The target was thioredoxin from the fungus Wallemia mellicola, a small redox protein with a conserved WCGPC active-site motif. The binding site covered that motif and the helices and loops around it, and the binder was an antibody Fv.

Target sequence: MTEIVHVKDLEQFKTLVGSSKPTIVKAEAEWCGPCKMIAPIVKKLADATPQVQFISFDVDEASDIAEALSIRSMPTFFLYKSGEKIDQFSGATPPQVQAFVKKAAELVQ

Starting Fv: VH: QVQLTESGPGLVAPSQSLSITCTVSGFSLTDYIVHWVRQPPGKGLEWLVVISLDDDKYYNSALKSRLSISKDNSKSQVFLKMNSLQTDDTAMYYCAREHAMDYWGQGTTLTVSS VL: DIELTQSPATLSVTPGDSVSLSCRASQSVKKALHWYQQKSHESPRLLIKYASERFSGIPSRFSGSGSGTDFTLSINSVETEDFGMYFCQQSLKFPYTFGGGTKLEIK

Backbone model:
């Protein structure tokens, strides 16, 4: 069972995405309906993909992270490896998230 | 073009059951949620029920015991059933897409009368 | 359930007037508050989503503001096609709820 780490500050964020393990980041908000609707699907994908790290942050809770990443719509997903942003997309359909997780898993060496 | 279309029986006797269908086009029910909303004549809007992307269901608190919702993704259809109809269930019934409901059907009128 | 109270119930104006419609939530809905217009014999039409984001194709004379419990829909220089009913709706938590509406009518 893979835990999705909820990040609250920029220093913690930088530490986690610095991992050599591919990291998927979900930017979300409590008031974002699509964020809540896709969450169970993200959890299922995280549980099935233990080789990839999953983290999330709430844009209202972690405004410094939201500003640093220039969040303009939600949800937005980012893919990191070794501190480098590899990809991102904004959207909440199951096929989009599944494809993004597959891309992250393909980076595992 | 996103389109939603409701179809239903029009006139139903009290104590009977209602079945209404929302047929959608221009988007997939695997990607977007669809709600049911009703409006009694001359009155406001009342949210009824939704089925989520992973098939969880959420209901109007006062009507939960009488409502059911299902969908068929391959037919692009969402189904509403309401049991034990009374005259105050007379209303226009709409289906609408998303959380901020960006697209609505034209509505179908249900009259419950003996 | 989160109750939405709209005021005033009726607003009588002359074309060209600027108006504000109020929606008050019984508890915070943060920014999950949306505005709809409904003209006679028509389906509702989304105007503003998430408190202040104008939906595609909506004229710039419509604007929204607020967060938490107090929200305002503003119409700058009302036009004749703007008369009708206006509803607010929250999407913070299920069950979703609508306000009772404000009727905008010609004076």
């Amino acid at each position: 069972m893979t835990e999705i780490v909820h990040v609250k500050d920029l220093e913690q964020f930088k530490t986690l995405v610095g991992s050599s393990k591919p990291t998927i980041v979900k930017a979300e908000a409590e008031w974002c309906g699509p964020c809540k609707m896709i969450a169970p699907i993200v959890k299922k994908l995280a549980d099935a993909t233990p080789q990839v790290q999953f983290i999330s942050f709430d844009v209202d809770e972690a405004s410094d992270i939201a500003e640093a990443l220039s969040i303009r719509s939600m949800p937005t997903f980012f893919l990191y490896k070794s501190g480098e942003k590899i990809d991102q997309f904004s959207g909440a359909t199951p096929p989009q998230v599944q494809a993004f997780v597959k891309k992250a898993a393909e980076l595992v060496q | 073009q996103v389109q939603l279309t409701e179809s239903g029986p029009g006139l139903v006797a009290p104590s009977q059951s209602l079945s209404i269908t929302c047929t959608v086009s221009g988007f997939s029910l695997t990607d977007y949620i669809v709600h049911w909303v009703r409006q009694p004549p001359g009155k406001g809007l009342e949210w009824l029920v939704v089925i989520s992307l992973d098939d969880d269901k959420y209901y109007n608190s006062a009507l939960k015991s009488r409502l059911s919702i299902s969908k068929d993704n391959s037919k692009s259809q969402v189904f509403l059933k309401m049991n034990s109809l009374q005259t105050d269930d007379t209303a226009m019934y709409y289906c609408a897409r998303e959380h901020a409901m960006d697209y609505w059907g034209q509505g179908t009128t249900l009259t419950v009368s003996s | 359930d989160i109750e939405l109270t709209q005021s005033p119930a009726t607003l009588s104006v002359t074309p060209g007037d600027s108006v504000s419609l109020s929606c008050r939530a019984s508890q915070s809905v943060k920014k999950a508050l949306h505005w709809y217009q409904q003209k006679s014999h028509e389906s509702p039409r989304l105007l503003i989503k998430y408190a202040s984001e104008r939906f595609s194709g909506i004229p710039s004379r419509f604007s929204g503001s607020g967060s938490g419990t107090d929200f305002t829909l503003s119409i700058n220089s009302v036009e004749t096609e703007d008369f009708g009913m206006y509803f607010c709706q929250q999407s913070l938590k299920f069950p979703y709820t609508f306000g009772g509406g404000t009727k905008l009518e010609i004076k």

All structures and outcomes here were computed, not measured, with each mutation's effect inferred from how a predictive model rated the interface. The prefixes H: and L: mark the binder's heavy and light chains, and residues without a prefix belong to the target. Numbering runs sequentially along each chain and follows no antibody scheme.

In the starting model, the light chain surrounded the target's W31 with L:K30, L:K31, L:A32, L:Y50 and L:L92. L:K30 also formed a salt bridge with E30, and L:L92 made a backbone hydrogen bond to K36. H:H99 lay across G33, P34 and M37, while H:I33, H:S52, H:L53 and L:F94 gathered around M37. Further out, H:D31 met T93 and H:D54 met P40. This design was the first lead, and each candidate was built on the current lead and compared with it.

When H:S52W was made in CDR-H2, predicted binding went down sharply. The small serine had rested against M37, and with tryptophan the model could not place the antibody reliably. Aromatic rings often pair well with methionine, but the bulky indole may have been too large for this spot. The mutation was dropped.

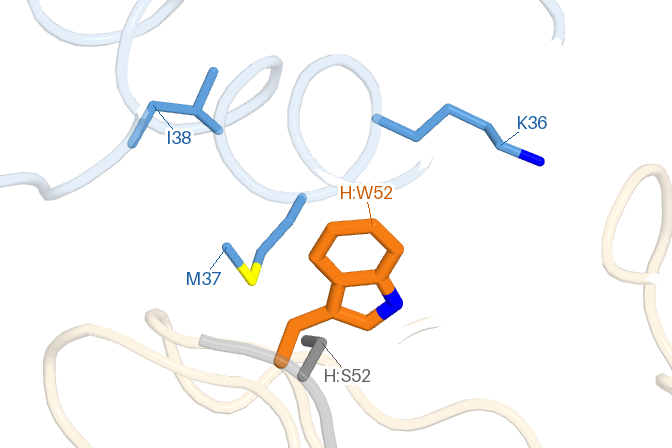
H:S52W beside the target's K36, M37 and I38, with the old side chain in gray, the new one in orange and target residues in blue. The close-ups each come from a single predicted structure, whose polar contacts are dashed; some don't hold up in repeat predictions, and the text doesn't count them.

H:D31F/L:K93F was predicted to impair binding severely. H:D31 in CDR-H1 had sat against T93, and L:K93 in CDR-L3 had only grazed K36. The candidate had no dependable binding geometry. Both mutations traded a charged side chain for a large hydrophobic ring, and either could have been responsible. Neither was kept.

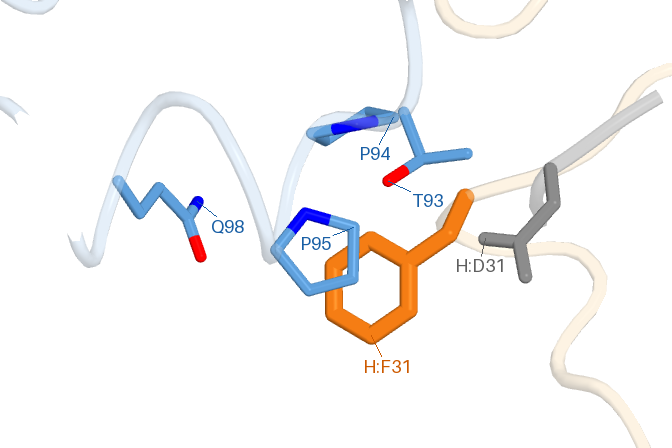
H:D31F with the target's T93, P94, P95 and Q98.

L:A51T was likely a wash. This CDR-L2 position made no lasting contact with the target as either alanine or threonine, so the added methyl and hydroxyl apparently had nothing to engage. The current lead stayed in place.

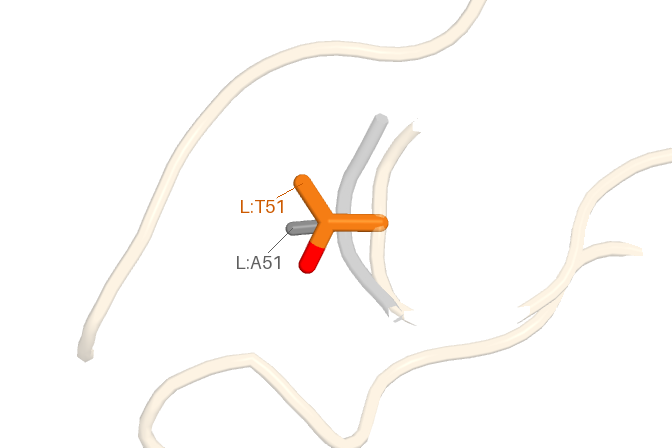
L:A51T, with no target residue near enough to be drawn.

With the current lead as the baseline, L:K31M/L:F94Y greatly lowered predicted affinity. L:K31 in CDR-L1 had lain against W31 and L:F94 in CDR-L3 against M37, but the candidate settled into no convincing complex. Methionine kept a long, flexible chain while removing the positive charge, and tyrosine added a hydroxyl to the ring. Their effects could not be separated, and the pair was discarded.

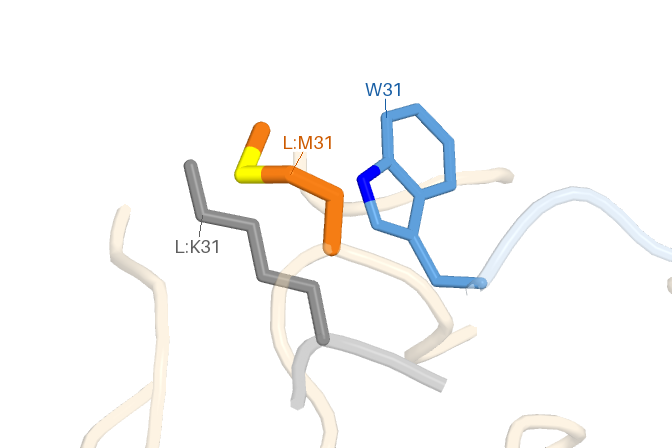
L:K31M next to the target's W31.

When H:S52Y/H:H99F was introduced, predicted binding went up. H:F99 in CDR-H3 covered G33, P34 and M37 as the histidine had, and a nonpolar ring plausibly suited this exposed glycine, proline and methionine better than a polar one. H:Y52 held no steady contact in this model, whereas the serine had touched M37.

The interface also shifted elsewhere. L:E53 came to rest on S73, while H:I33 left M37, L:A32 left W31, and the backbone hydrogen bond from L:L92 to K36 disappeared. Neither mutation could be credited alone, and both went forward in the new lead.

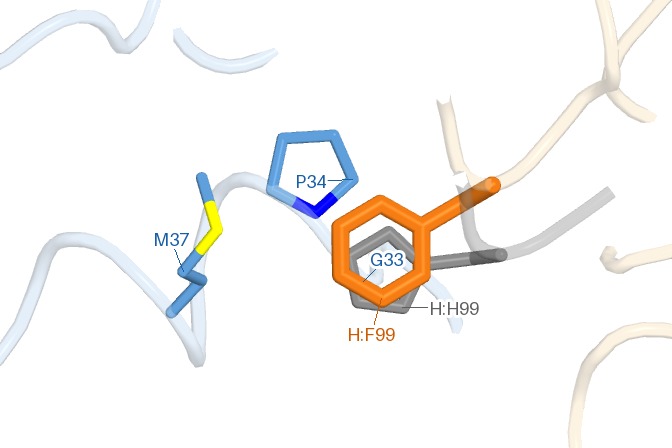
H:H99F with the target's G33, P34 and M37.

H:L53M/L:K30N weakened modelled binding by a wide margin. In the current lead, H:L53 in CDR-H2 spanned M37 and P94, and L:K30 in CDR-L1 lay on W31 while pairing with E30. The candidate could not be positioned with confidence. Asparagine is short and neutral and cannot form that salt bridge, which offered a plausible explanation, although replacing the branched leucine with a more flexible methionine may also have hurt. Both were left behind.

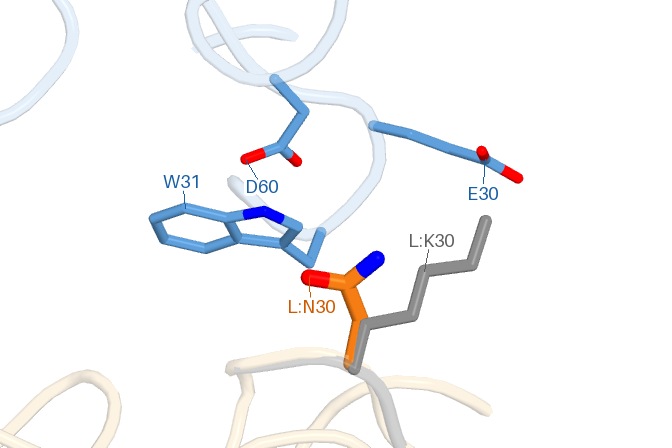
L:K30N, overlaid on the earlier design's pose, with the target's E30, W31 and D60.

L:Y50L was likely a major setback. The CDR-L2 tyrosine had pressed against W31, and with leucine no reliable complex emerged. Leucine is hydrophobic but has neither a flat ring nor a hydroxyl, which suggested that hydrophobicity alone was not enough beside the target's indole. The tyrosine stayed.

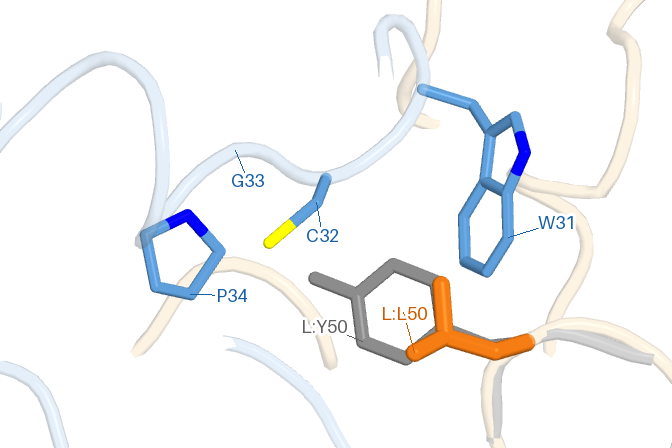
L:Y50L with the target's W31, C32, G33 and P34.

Relative to the current lead, H:D56K raised predicted affinity. Neither the aspartate nor the lysine at this CDR-H2 position touched the target consistently, so direct contacts did not explain the gain. The charge reversal may have acted at a distance or altered a loop that also held H:D54 and H:D55. This candidate became the current lead.

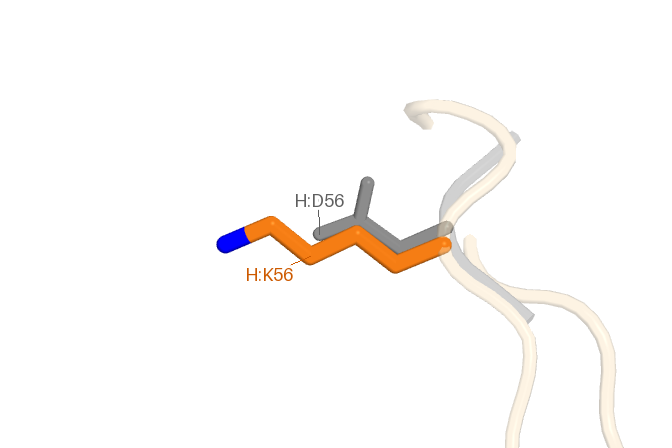
H:D56K, with no target residue close enough to be shown.

When L:Y50V was made, predicted binding fell steeply. Valine still touched W31, as the tyrosine had, so merely keeping the contact was insufficient. Together with the leucine result, this suggested that the position needed the broad face of a ring against the tryptophan, or possibly the tyrosine's hydroxyl. The mutation was rejected.

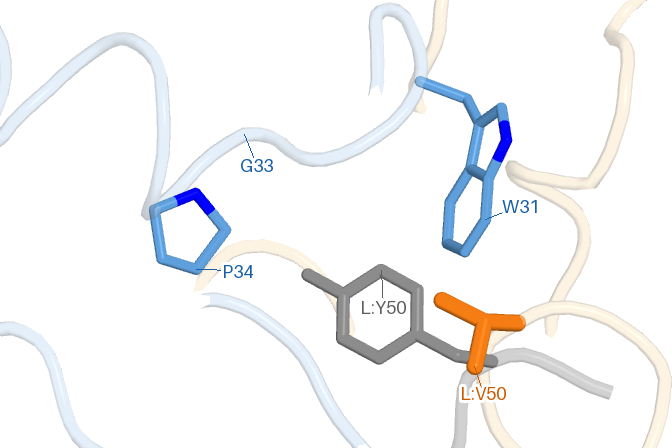
L:Y50V with the target's W31, G33 and P34.

H:F99Y/L:Y50I was predicted to do heavy damage to binding. H:F99 had covered G33, P34 and M37 and L:Y50 had met W31, but the model found no trustworthy arrangement for the candidate. Isoleucine was another aliphatic replacement at L:50 and could have accounted for the loss by itself. The effect of adding a hydroxyl at H:99 therefore remained unknown, and neither mutation was retained.

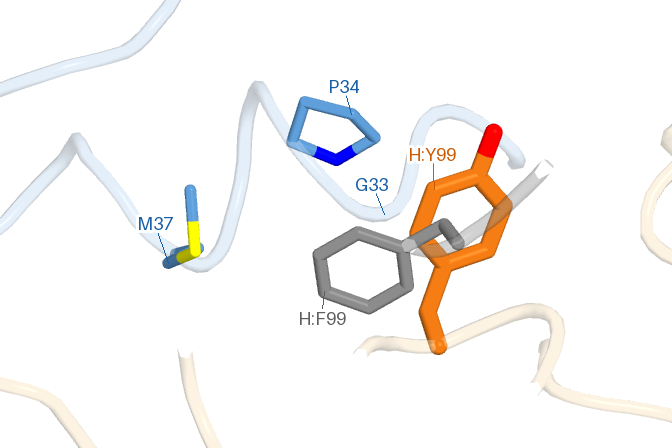
H:F99Y with the target's G33, P34 and M37.

L:L92A/L:K93T was likely a setback. L:L92 in CDR-L3 had leaned on W31, and the shorter alanine no longer held that contact. Position L:93 had no stable contact before or after. Lost hydrophobic packing around W31 was the simplest reading, though a contribution from the threonine could not be excluded. The current lead was unchanged.

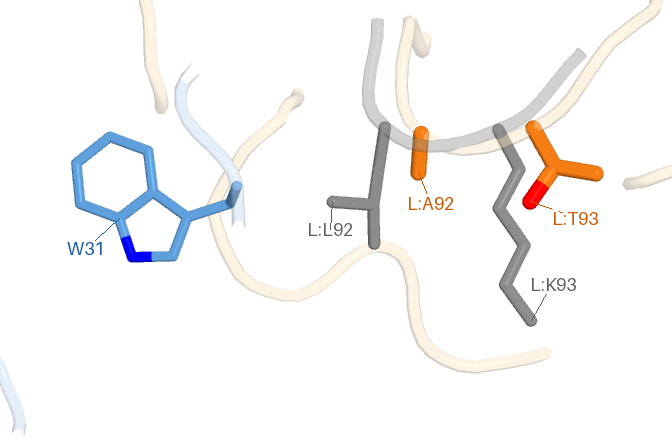
L:L92A/L:K93T near the target's W31.

Taking the current lead as the baseline, H:E98D left predicted affinity about where it was. The mutation shortened a CDR-H3 side chain by a methylene and preserved its negative charge. Neither residue engaged the target steadily, which fitted the neutral result, and the glutamate was kept.

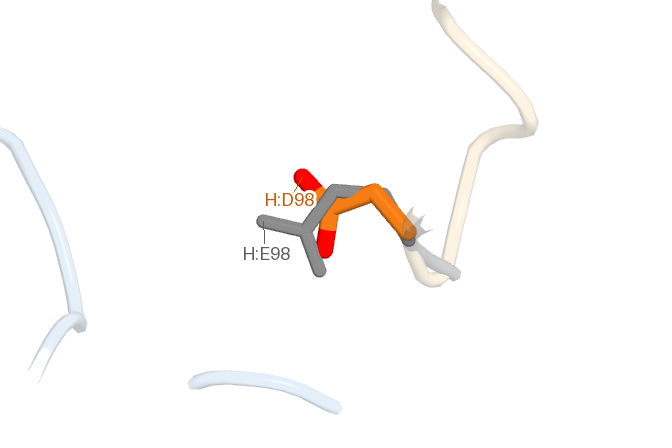
H:E98D, with no target residue within drawing range.

When H:T30V/H:Y52E was introduced, predicted binding dropped a long way. H:T30 in CDR-H1 had just brushed P94, and H:Y52 by now rested on M37 in the current lead. Neither replacement kept a steady contact, and H:L53 lost its hold on P94 as well. A charged glutamate was probably a poor substitute for a ring beside the nonpolar methionine, although the valine may have shared the blame. Both mutations were dropped.

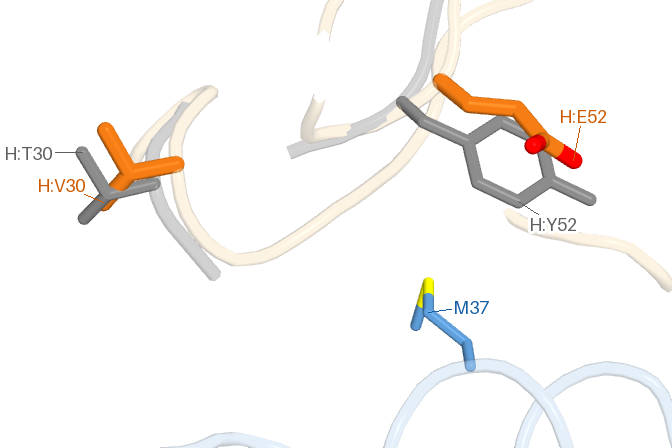
H:T30V/H:Y52E with the target's M37.

L:R54S/L:F94Y was predicted to improve binding. Neither L:54 in CDR-L2 nor L:94 in CDR-L3 made a persistent contact before or after, so the contacts left the gain unexplained. L:F94Y had appeared earlier in the poorly rated pair with L:K31M. That might implicate L:K31M in the earlier loss, but the background had changed and L:F94 no longer sat on M37. Both mutations were carried into the new lead, with the credit undivided.

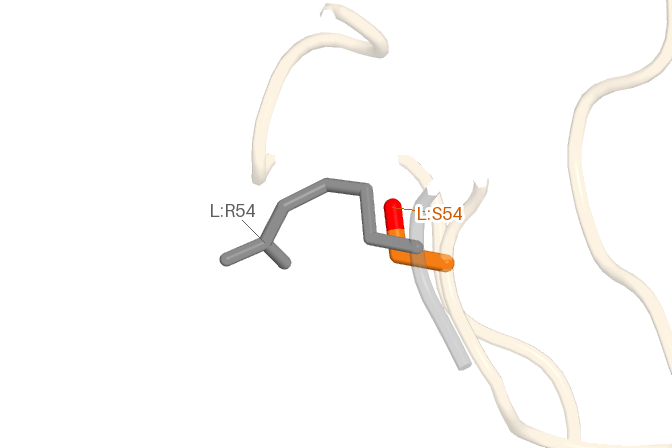
L:R54S, with no target residue near enough to appear.

H:E98D, made on this lead, was likely a wash. The glutamate now skimmed P34, and the shorter aspartate gave up that marginal contact at no clear cost. As before, side-chain length here seemed to matter little, and the mutation was not adopted.

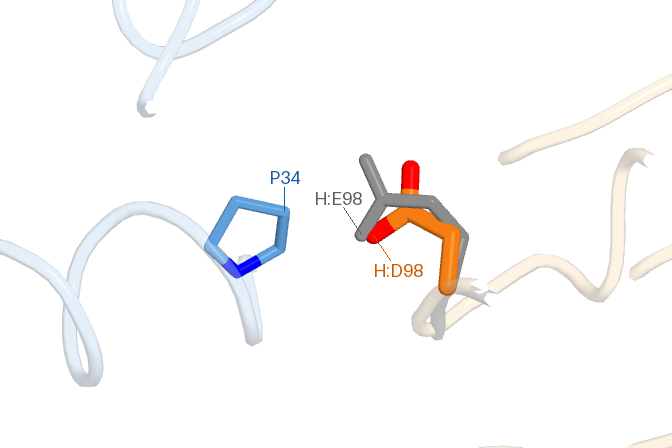
H:E98D with the target's P34.

The best design overall carried H:S52Y/H:D56K/H:H99F/L:R54S/L:F94Y. Its predicted binding was far better than that of the starting Fv, and its interface was modelled with confidence.

Final Fv: VH: QVQLTESGPGLVAPSQSLSITCTVSGFSLTDYIVHWVRQPPGKGLEWLVVIYLDDKKYYNSALKSRLSISKDNSKSQVFLKMNSLQTDDTAMYYCAREFAMDYWGQGTTLTVSS VL: DIELTQSPATLSVTPGDSVSLSCRASQSVKKALHWYQQKSHESPRLLIKYASESFSGIPSRFSGSGSGTDFTLSINSVETEDFGMYFCQQSLKYPYTFGGGTKLEIK

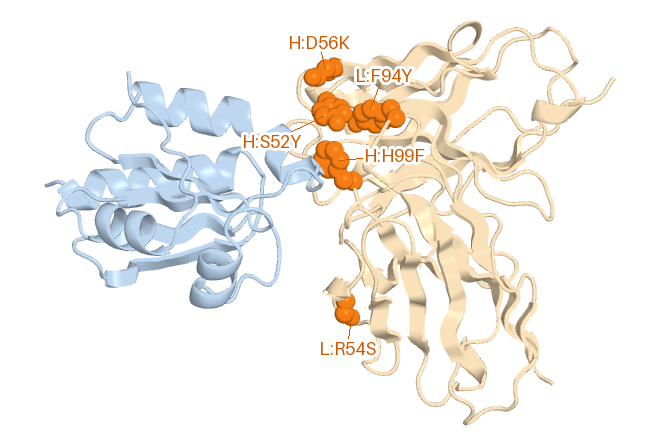
The whole final complex, with the target in pale blue, the binder in pale orange and side chains that differ from the start as orange spheres.

Taken together, the predictions favored a binder that enclosed W31 and covered the nonpolar patch next to it. Around W31, they favored tyrosine at L:50, a full-sized hydrophobic side chain at L:92, and lysines at L:30 and L:31, with L:K30 also pairing with E30. Over G33, P34 and M37, the preferred combination was phenylalanine at H:99 and tyrosine at H:52, with leucine at H:53 bridging M37 and P94. At the rim, H:D31 lay on T93, P94 and P95, H:Y32 on T93, and L:E53 on S73. Away from direct contact, the model preferred lysine at H:56 and the L:S54/L:Y94 pair, for reasons that remained unclear.

The clearest things to avoid in the predictions were aliphatic residues at L:50 and tryptophan at H:52. Candidates also fared poorly when they removed the charge at L:30 or L:31, trimmed L:92, put an acid at H:52, or placed phenylalanines at H:31 and L:93, though that evidence came only from paired mutations.